# Designing a nanobody against TniQ

The target is the TniQ protein from Bacteroidota: MSDHSISIVPKISSYPEKIFKAQTILTWLVSENIVKPELSDCVLSIDSGYAVSEGARLITAYPDQLPFDLITNGLEVITERRVFYTGENGMEECICPHCKENIAQENWRFLNNWYKQLSDELICPLCNVGTEIHQFRFEPEWGFSDLGFTFWNWPLLKESFIASFKEKLGSDISIVYTHI

The starting nanobody, numbered sequentially along its chain, is: QVQLVESGGGVVQTGDSLMLSCTVSGHIDDVFITGWFRQTPRKQREFVAAIAILDGIVIYGNSVKGRFTVSRDNAKNMVYLRMNSLKPEDTAVYFCAVSSSLSLRSFVNQENLYWGQGTQVTVSS

Co-folded model of the target and the binder:
């Protein structure tokens, strides 16, 4: 049995007032009974998360696939810089916006400056030009932010729910599907 | 090109706690997963715990979940294993391991890992 997740991630490396936004989003999700308000050990993180609740049945077309019977069943709220990637297949495609080359087969250390908060740019290992990370085209899509929302073992989310989430975040978003 | 040095092993009593440390040095920018395995004589190495560096995901072996905690200190390039409620069956040589892969599944399956020399933990009745 393997775990999977869906992450909703703003296309902003450093989200303004991220702690207040995270609290606002969480309050909304709790008010809709989508997640429980209490922290528990329901996510694959060193931190705790917020377990799935009955209102989650309304935000998926597949309510019978919700992870009520799993220990790993909840929402993880991320407020630190993180790479949200797709998991076991690694980086399949990453196109540099400057040289247009696919750099997915290069050594992945080019991510380190962004991850370590030294820059919002990646320096392309082929052309050596620095470009803001969200300008690189990752296929399937990855996420790069210090604010994120990861739903562990949930089925596909309704597009209307994702649209509401995007509206509350006030930015473009990445939806990252992770399998581990 | 990665060097791993474990410390913190020893002899303790049933019910005690112990913390292992692992210093990771060398080409650390290529390290994406860190974790711990253990081995008793005549048995295969058993997965204990892992943490993925870029996304913070943690996973545990079934026999230690709820008792052991893996963590890391990026500034010091240290990996820790806190072991609580120790039992005689936790007696083993504990190995720190790292991977340049992003796959936790490959890590658990011991694919292409770099290994430390190990540190002995002995839990007395």
């Amino acid at each position: 049995m393997s775990d999977h997740s869906i992450s909703i991630v703003p296309k902003i490396s450093s989200y303004p007032e991220k702690i207040f936004k995270a609290q606002t989003i969480l309050t909304w999700l709790v008010s809709e009974n989508i997640v429980k308000p209490e922290l528990s050990d329901c996510v694959l993180s060193i931190d705790s998360g917020y377990a799935v609740s009955e209102g989650a049945r309304l935000i998926t077309a597949y309510p019978d696939q919700l992870p009520f019977d799993l220990i790993t069943n909840g929402l993880e709220v991320i407020t630190e810089r993180r790479v949200f990637y797709t998991g076991e297949n690694g980086m399949e495609e990453c196109i540099c916006p400057h040289c247009k080359e696919n750099i997915a087969q290069e050594n992945w250390r080019f991510l380190n400056n962004w991850y370590k908060q030294l820059s919002d740019e990646l320096i392309c290992p082929l052309c050596n030009v620095g470009t803001e990370i969200h300008q690189f085209r990752f296929e399937p899509e990855w996420g790069f932010s210090d604010l994120g929302f990861t739903f562990w073992n949930w089925p596909l989310l309704k597009e209307s729910f994702i649209a509401s989430f995007k509206e509350k975040l006030g930015s473009d978003i990445s939806i990252v599907y992770t399998h581990i | 090109q990665v060097q791993l040095v474990e410390s913190g092993g020893g002899v303790v009593q049933t019910g005690d706690s112990l913390m292992l440390s692992c210093t990771v040095s060398g080409h650390i920018d290529d390290v994406f997963i860190t974790g711990w395995f253990r081995q008793t004589p005549r048995k295969q190495r058993e997965f204990v715990a892992a943490i993925a560096i870029l996304d913070g995901i943690v996973i545990y072996g079934n026999s230690v979940k709820g008792r052991f905690t893996v963590s890391r200190d990026n500034a010091k390039n240290m990996v820790y294993l806190r072991m609580n409620s120790l039992k005689p069956e936790d007696t083993a040589v504990y190995f720190c391991a790292v991977s340049s892969s992003l796959s936790l599944r490959s890590f658990v399956n011991q694919e292409n890992l770099y290994w430390g020399q190990g540190t002995q933990v002995t839990v007395s009745s």

All complexes described here are computer models, and the outcomes are predictions drawn from them, not measurements.

Design 1. The change is F32G, in CDR1, where the binder's Phe32 packs against the target's Trp108. Predicted affinity is much lower than for the starting nanobody, which remains the running best. The model finds no reliable binding pose, probably because glycine leaves the tryptophan with no side chain to rest against.

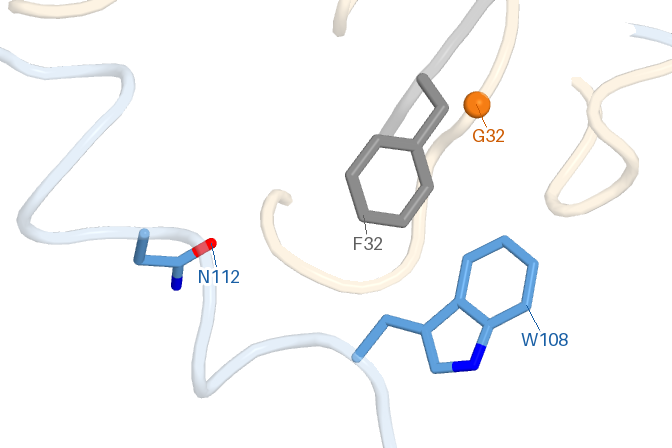
F32G near the target's Trp108 and Asn112, with the old side chain in gray, the new one in orange and target residues in blue. Dashes in these pictures mark polar contacts in a single prediction; the text counts only contacts that most of the models share.

Design 2. L54W alters a CDR2 leucine that packs against the target's Val83 and Tyr115 and forms a backbone-to-backbone hydrogen bond with Val83. The design underperforms in silico and is set aside. Its placement on the target is uncertain, but a large, rigid indole may fit poorly where the leucine sat.

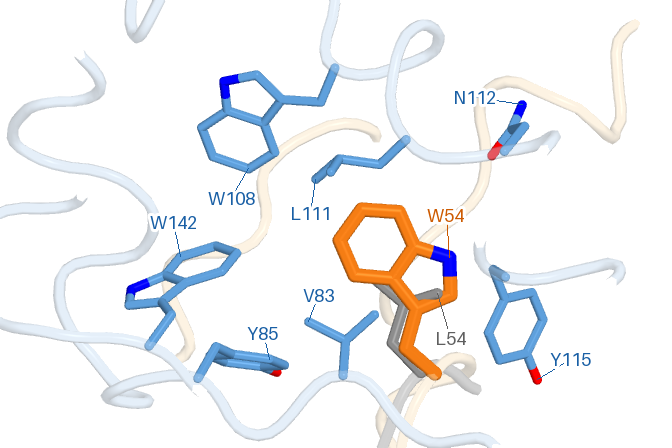
L54W among target residues including Val83, Leu111 and Tyr115.

Design 3. V58I lengthens Val58 in CDR2, which lies against the target's Ser45 and hydrogen-bonds to Leu44, backbone to backbone. The change is expected to hurt, so valine stays. Isoleucine packs against the target's Ile46 instead and loses the backbone bond, an exchange that apparently does not pay for this side chain.

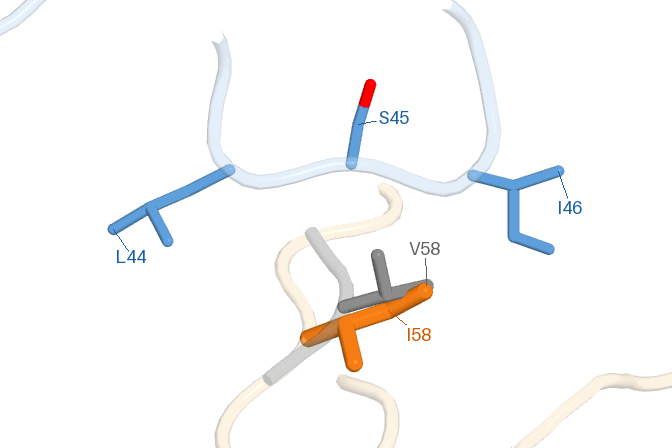
V58I beside the target's Leu44, Ser45 and Ile46.

Design 4. L54A shortens the leucine that contacts the target's Val83 and Tyr115. By the model, this design is far less likely to bind, and it is dropped. No dependable pose emerges. Alanine is probably too small to fill the space, and together with the tryptophan result this suggests a site suited to a medium-sized hydrophobic residue.

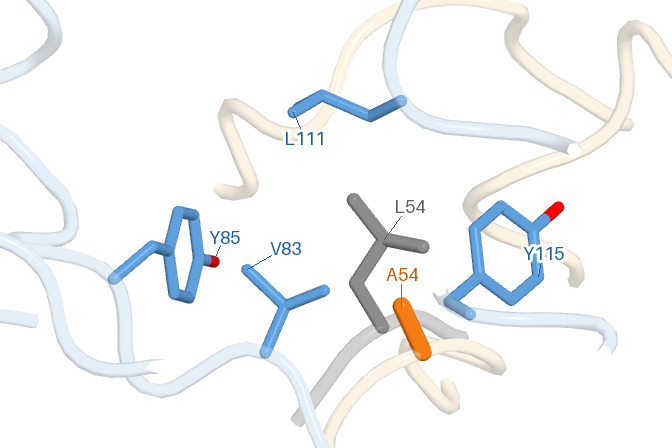
L54A with the target's Val83, Tyr85, Leu111 and Tyr115.

Design 5. L102Y is in CDR3, where Leu102 packs against the target's Tyr85, Trp108 and Trp142 and bonds to Tyr85 through its backbone. The change is predicted to be tolerated, with no real gain, and is not kept. Tyrosine retains the backbone bond but packs only on Trp108. The binder's Ser103, Leu104 and Arg105 gain hydrogen bonds to the target's Glu88, while Arg105 loses its salt bridge there, so gains and losses may cancel.

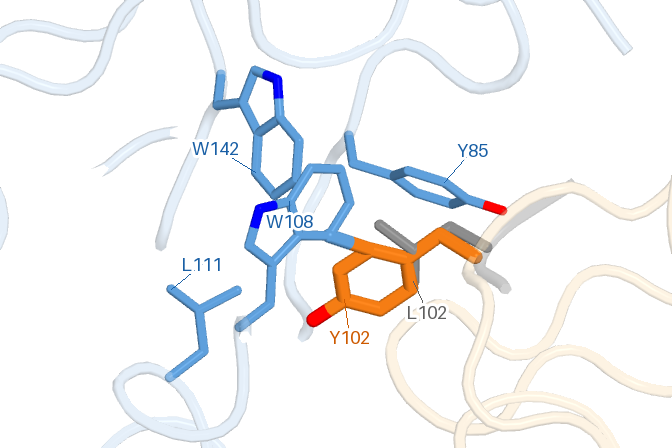
L102Y with the target's Tyr85, Trp108, Leu111 and Trp142.

Design 6. G56H adds a side chain in CDR2, where Gly56 only grazes the target's Leu44, Ser45, Ile46 and Arg82. Predicted affinity is higher, and this becomes the running best. Histidine packs against Arg82 and hydrogen-bonds to it and to the target's Tyr115. A ring that can both donate and accept hydrogen bonds seems to suit this polar gap, enough to outweigh a lost bond between the binder's Asp30 and the target's Asn107.

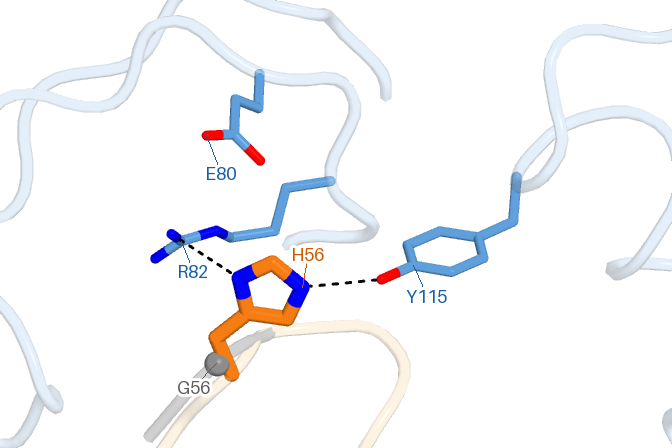
G56H with the target's Glu80, Arg82 and Tyr115.

Design 7. E111N removes a charge from the binder's Glu111, a CDR3 residue with no lasting target contact. Predicted affinity is essentially unchanged, and the running best stands. Asparagine also stays clear of the target, which probably explains the indifference, although the binder's Arg105 loses a hydrogen bond to the target's Asn89.

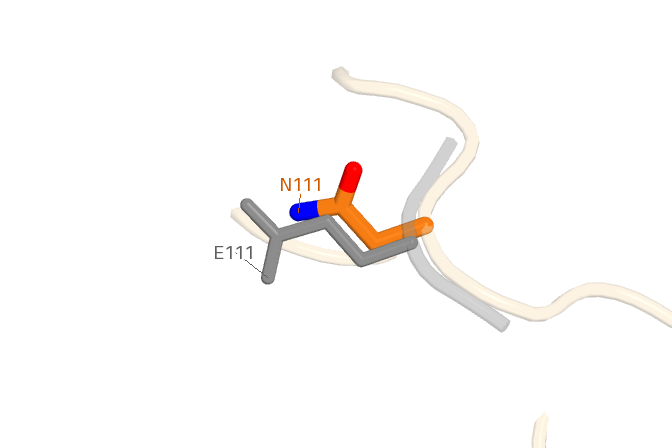
E111N, with no target residue near enough to draw.

Design 8. V58Y replaces the valine that now packs on the target's Leu44 and Ser45 and shares a backbone bond with Leu44. The design performs about as well as the running best in silico and is not adopted. Tyrosine packs on Ser45 and Ile46 but loses the backbone bond, as isoleucine did. Elsewhere, His56 loses its hydrogen bonds and the binder's Ile57 moves from the target's Trp152 to Tyr85. New contacts may compensate: the binder's Leu54 reaches the target's Trp108, and framework Lys65 forms a salt bridge with the target's Asp3.

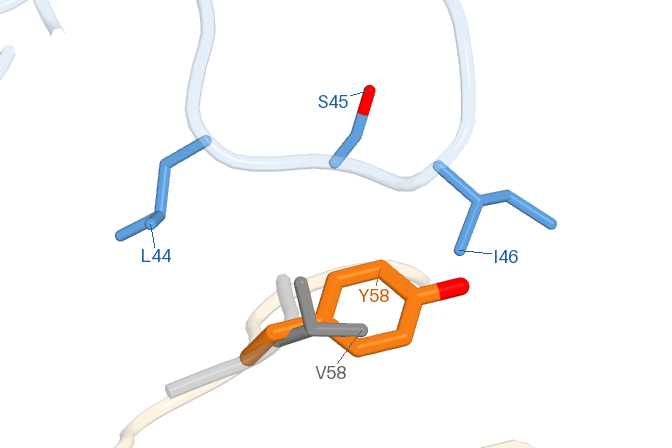
V58Y beside the target's Leu44, Ser45 and Ile46.

Design 9. F32I puts a branched aliphatic group in place of the ring that packs on the target's Trp108. This is predicted to be severely damaging, and Phe32 is retained. As with glycine, the model cannot settle on a pose. Hydrophobicity alone appears insufficient, and the tryptophan may need a flat aromatic partner.

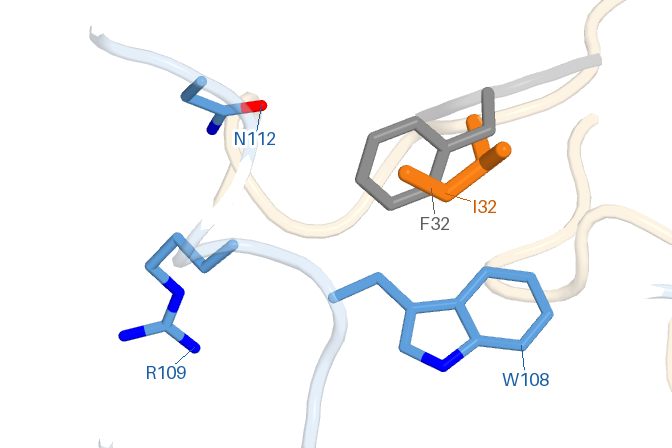
F32I near the target's Trp108, Arg109 and Asn112.

Design 10. D29T alters Asp29 in CDR1, which forms a salt bridge with the target's Lys116 and a backbone hydrogen bond with Asn112. The design underperforms badly in silico and is discarded. There is no trustworthy pose to inspect, but losing a negative charge beside a lysine is a plausible cause.

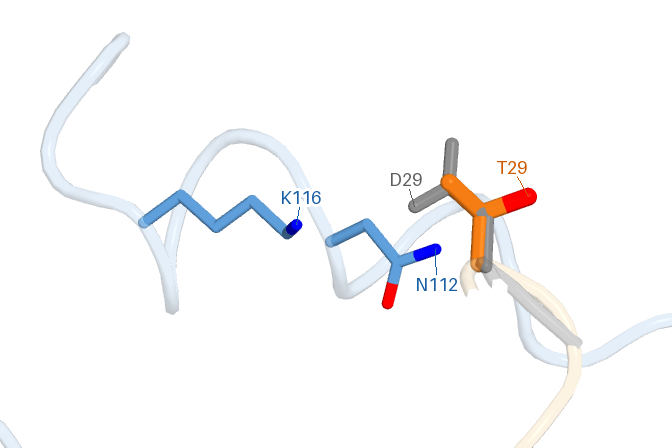
D29T with the target's Asn112 and Lys116.

Design 11. D29Q gives the same position, facing the target's Lys116 and Asn112, a longer, neutral amide. Predicted affinity is lower, so the aspartate stays. Glutamine keeps the backbone bond to Asn112, and the binder's Asp30 regains its bond to the target's Asn107. The salt bridge is gone, however, which again points to charge.

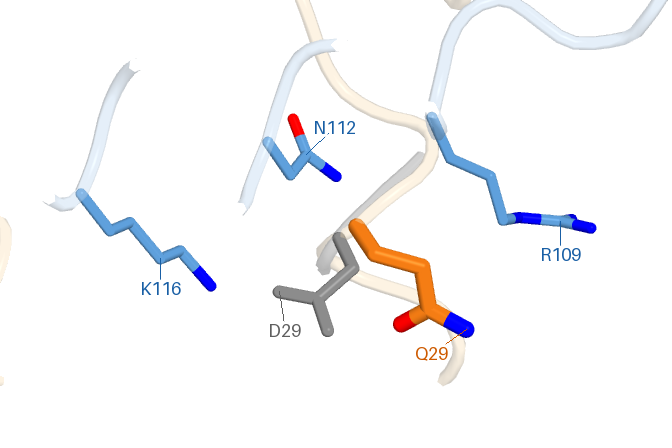
D29Q with the target's Arg109, Asn112 and Lys116.

Design 12. S100K changes a CDR3 serine that just brushes the target's Trp108. The change is expected to help, and it joins G56H in the running best. Lysine itself makes hardly more contact, and the differences appear in CDR1. Asp29 gives up the target's Lys116 and packs on Arg109, while Asp30 packs on and hydrogen-bonds to the target's Asn107. The benefit may be indirect, through loop positioning, but the lysine's own contacts do not explain it.

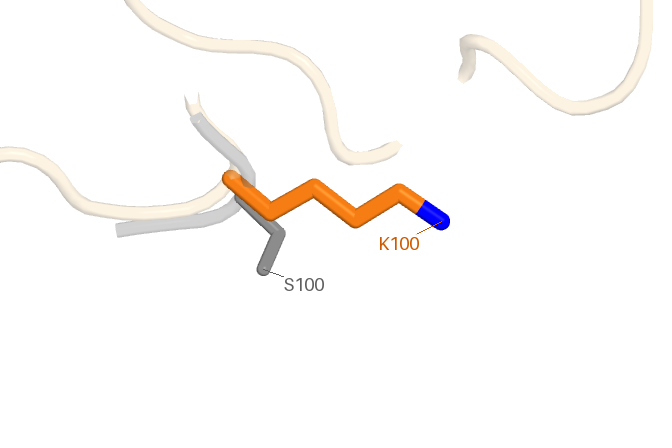
S100K, with no target residue near enough to draw.

Design 13. H56E replaces the histidine, which at this stage hydrogen-bonds to the target's Glu80, Arg82 and Tyr115 and packs on the first two. The model makes binding much less likely, and histidine is kept. Glutamate forms a salt bridge with Arg82 but also sits close to the negative Glu80. That repulsion, along with the loss of the ring's contacts, probably outweighs the new pairing.

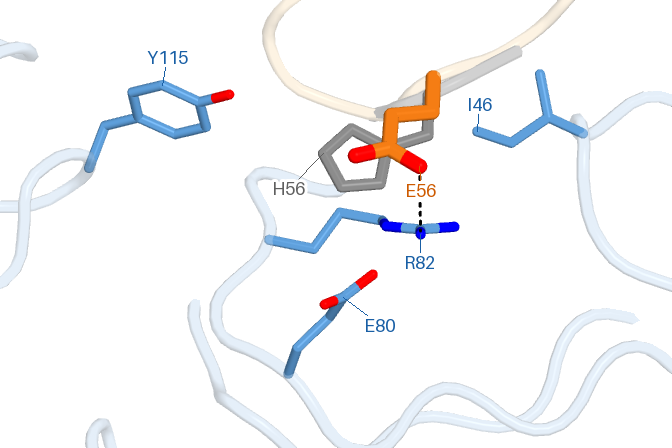
H56E with the target's Ile46, Glu80, Arg82 and Tyr115.

Design 14. S101K alters the next CDR3 serine, which also lies only lightly against the target's Trp108. Predicted affinity falls sharply, leaving the running best as it is. The lysine finds no consistent partner, and the binder's His56 stops packing on the target's Glu80. These small shifts do not account for so large a loss.

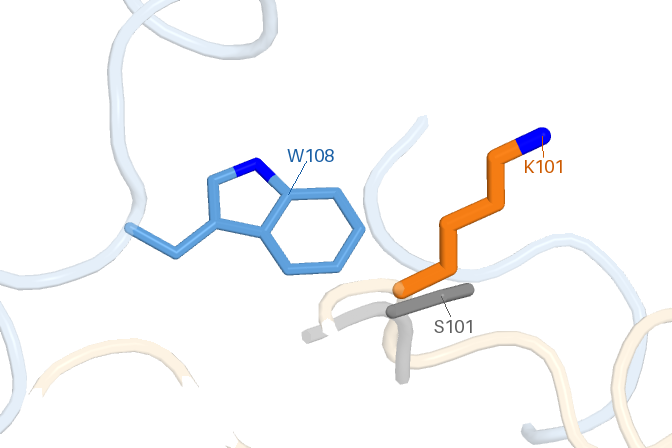
S101K near the target's Trp108.

Design 15. I57R introduces a charge in CDR2, where Ile57 packs against the target's Trp152 and Ile180. It is expected to hurt greatly and is not carried forward. Arginine reaches the same residues, but the binder's Ile53 and His56 lose their hydrogen bonds to the target's Tyr115, and Ser103 loses its bond to the target's Glu88 backbone. A long, charged side chain likely sits poorly on this nonpolar patch and displaces its neighbors.

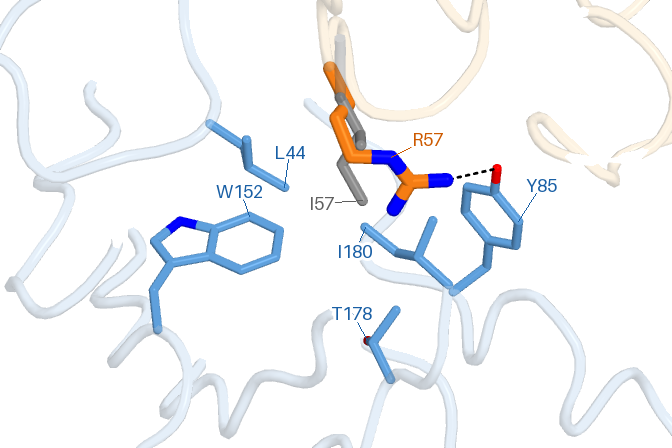
I57R among target residues including Tyr85, Trp152 and Ile180.

Design 16. D29N swaps the aspartate for its neutral look-alike. In the running best, Asp29 packs on the target's Arg109, forms a salt bridge with it and bonds to Asn112 through its backbone. The design falls far short in silico and is dropped. Of those contacts, asparagine keeps only the backbone bond. CDR3 also shifts, with Leu102 leaving the target's Trp142 and Arg105 losing its salt bridge to Glu88. Since threonine and glutamine also fare poorly, the negative charge is the likeliest requirement.

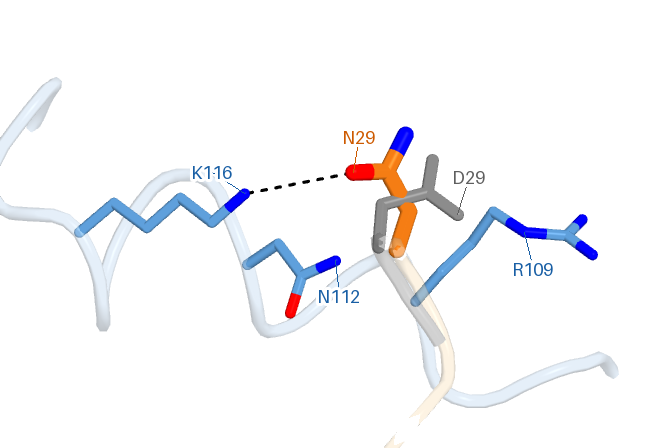
D29N with the target's Arg109, Asn112 and Lys116.

Design 17. D30G removes a CDR1 side chain that packs on the target's Asn107 and Arg109, hydrogen-bonding to the first and forming a salt bridge with the second. Predicted affinity is far lower, so Asp30 remains. The model offers no convincing pose. Glycine probably costs these polar contacts and may also loosen the loop.

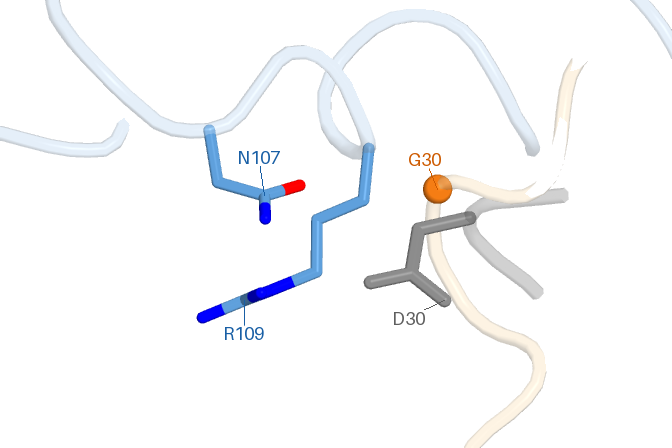
D30G with the target's Asn107 and Arg109.

Design 18. D55S is in CDR2, where Asp55 packs on the target's Tyr85 and makes a backbone hydrogen bond to Arg82. The design outperforms the running best in silico and takes its place. Serine keeps the Tyr85 contact but not the Arg82 bond. The binder's Leu54 now packs on the target's Leu111, Ile59 reaches Ile180, and Lys65 pairs with Asp3, while Asp30 and Ile53 lose some packing. A smaller, uncharged residue may let CDR2 settle more closely against the hydrophobic surface.

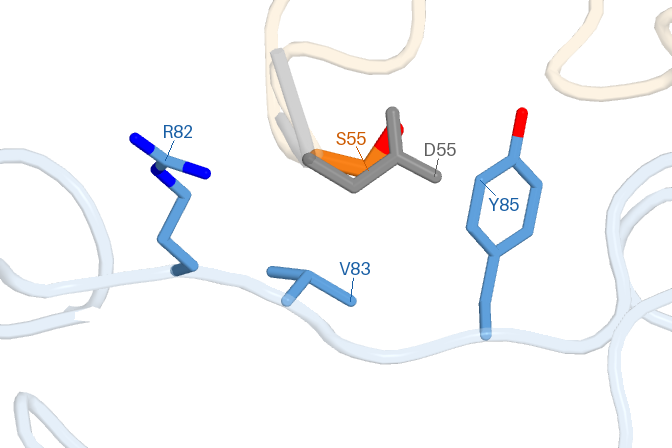
D55S with the target's Arg82, Val83 and Tyr85.

The best design overall carries D55S+G56H+S100K. It has a confidently modeled interface and far outperforms the starting nanobody in silico. Its sequence is: QVQLVESGGGVVQTGDSLMLSCTVSGHIDDVFITGWFRQTPRKQREFVAAIAILSHIVIYGNSVKGRFTVSRDNAKNMVYLRMNSLKPEDTAVYFCAVSKSLSLRSFVNQENLYWGQGTQVTVSS

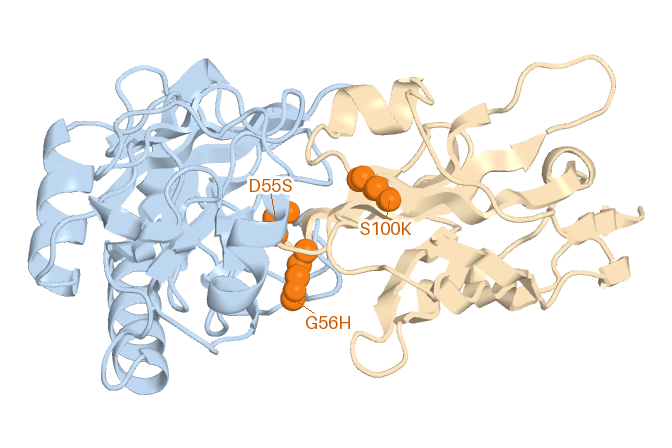
The final complex, with the target in pale blue, the binder in pale orange and the side chains that differ from the start as orange spheres.

In CDR1, the predictions favor aspartates at positions 29 and 30, facing the target's Arg109, and phenylalanine at 32 against Trp108. In CDR2 they favor leucine at 54 among the target's Val83, Leu111 and Tyr115, a small neutral serine at 55 on Tyr85, and histidine at 56 to bond with Glu80, Arg82 and Tyr115. A nonpolar residue at 57 suits the target's Trp152, and valine at 58 keeps the backbone bond to Leu44, though tyrosine is tolerated.

In CDR3, leucine or tyrosine at 102 can pack on the target's Trp108, while binder residues 103 to 105 hold the target loop from Gly87 to Asn89. Lysine is favored at 100, for reasons that remain unclear.

The predictions argue against neutralizing Asp29, removing the side chain of Asp30, losing the ring at 32, and making 54 much larger or smaller. They also disfavor an acid at 56, arginine at 57, isoleucine at 58 and lysine at 101.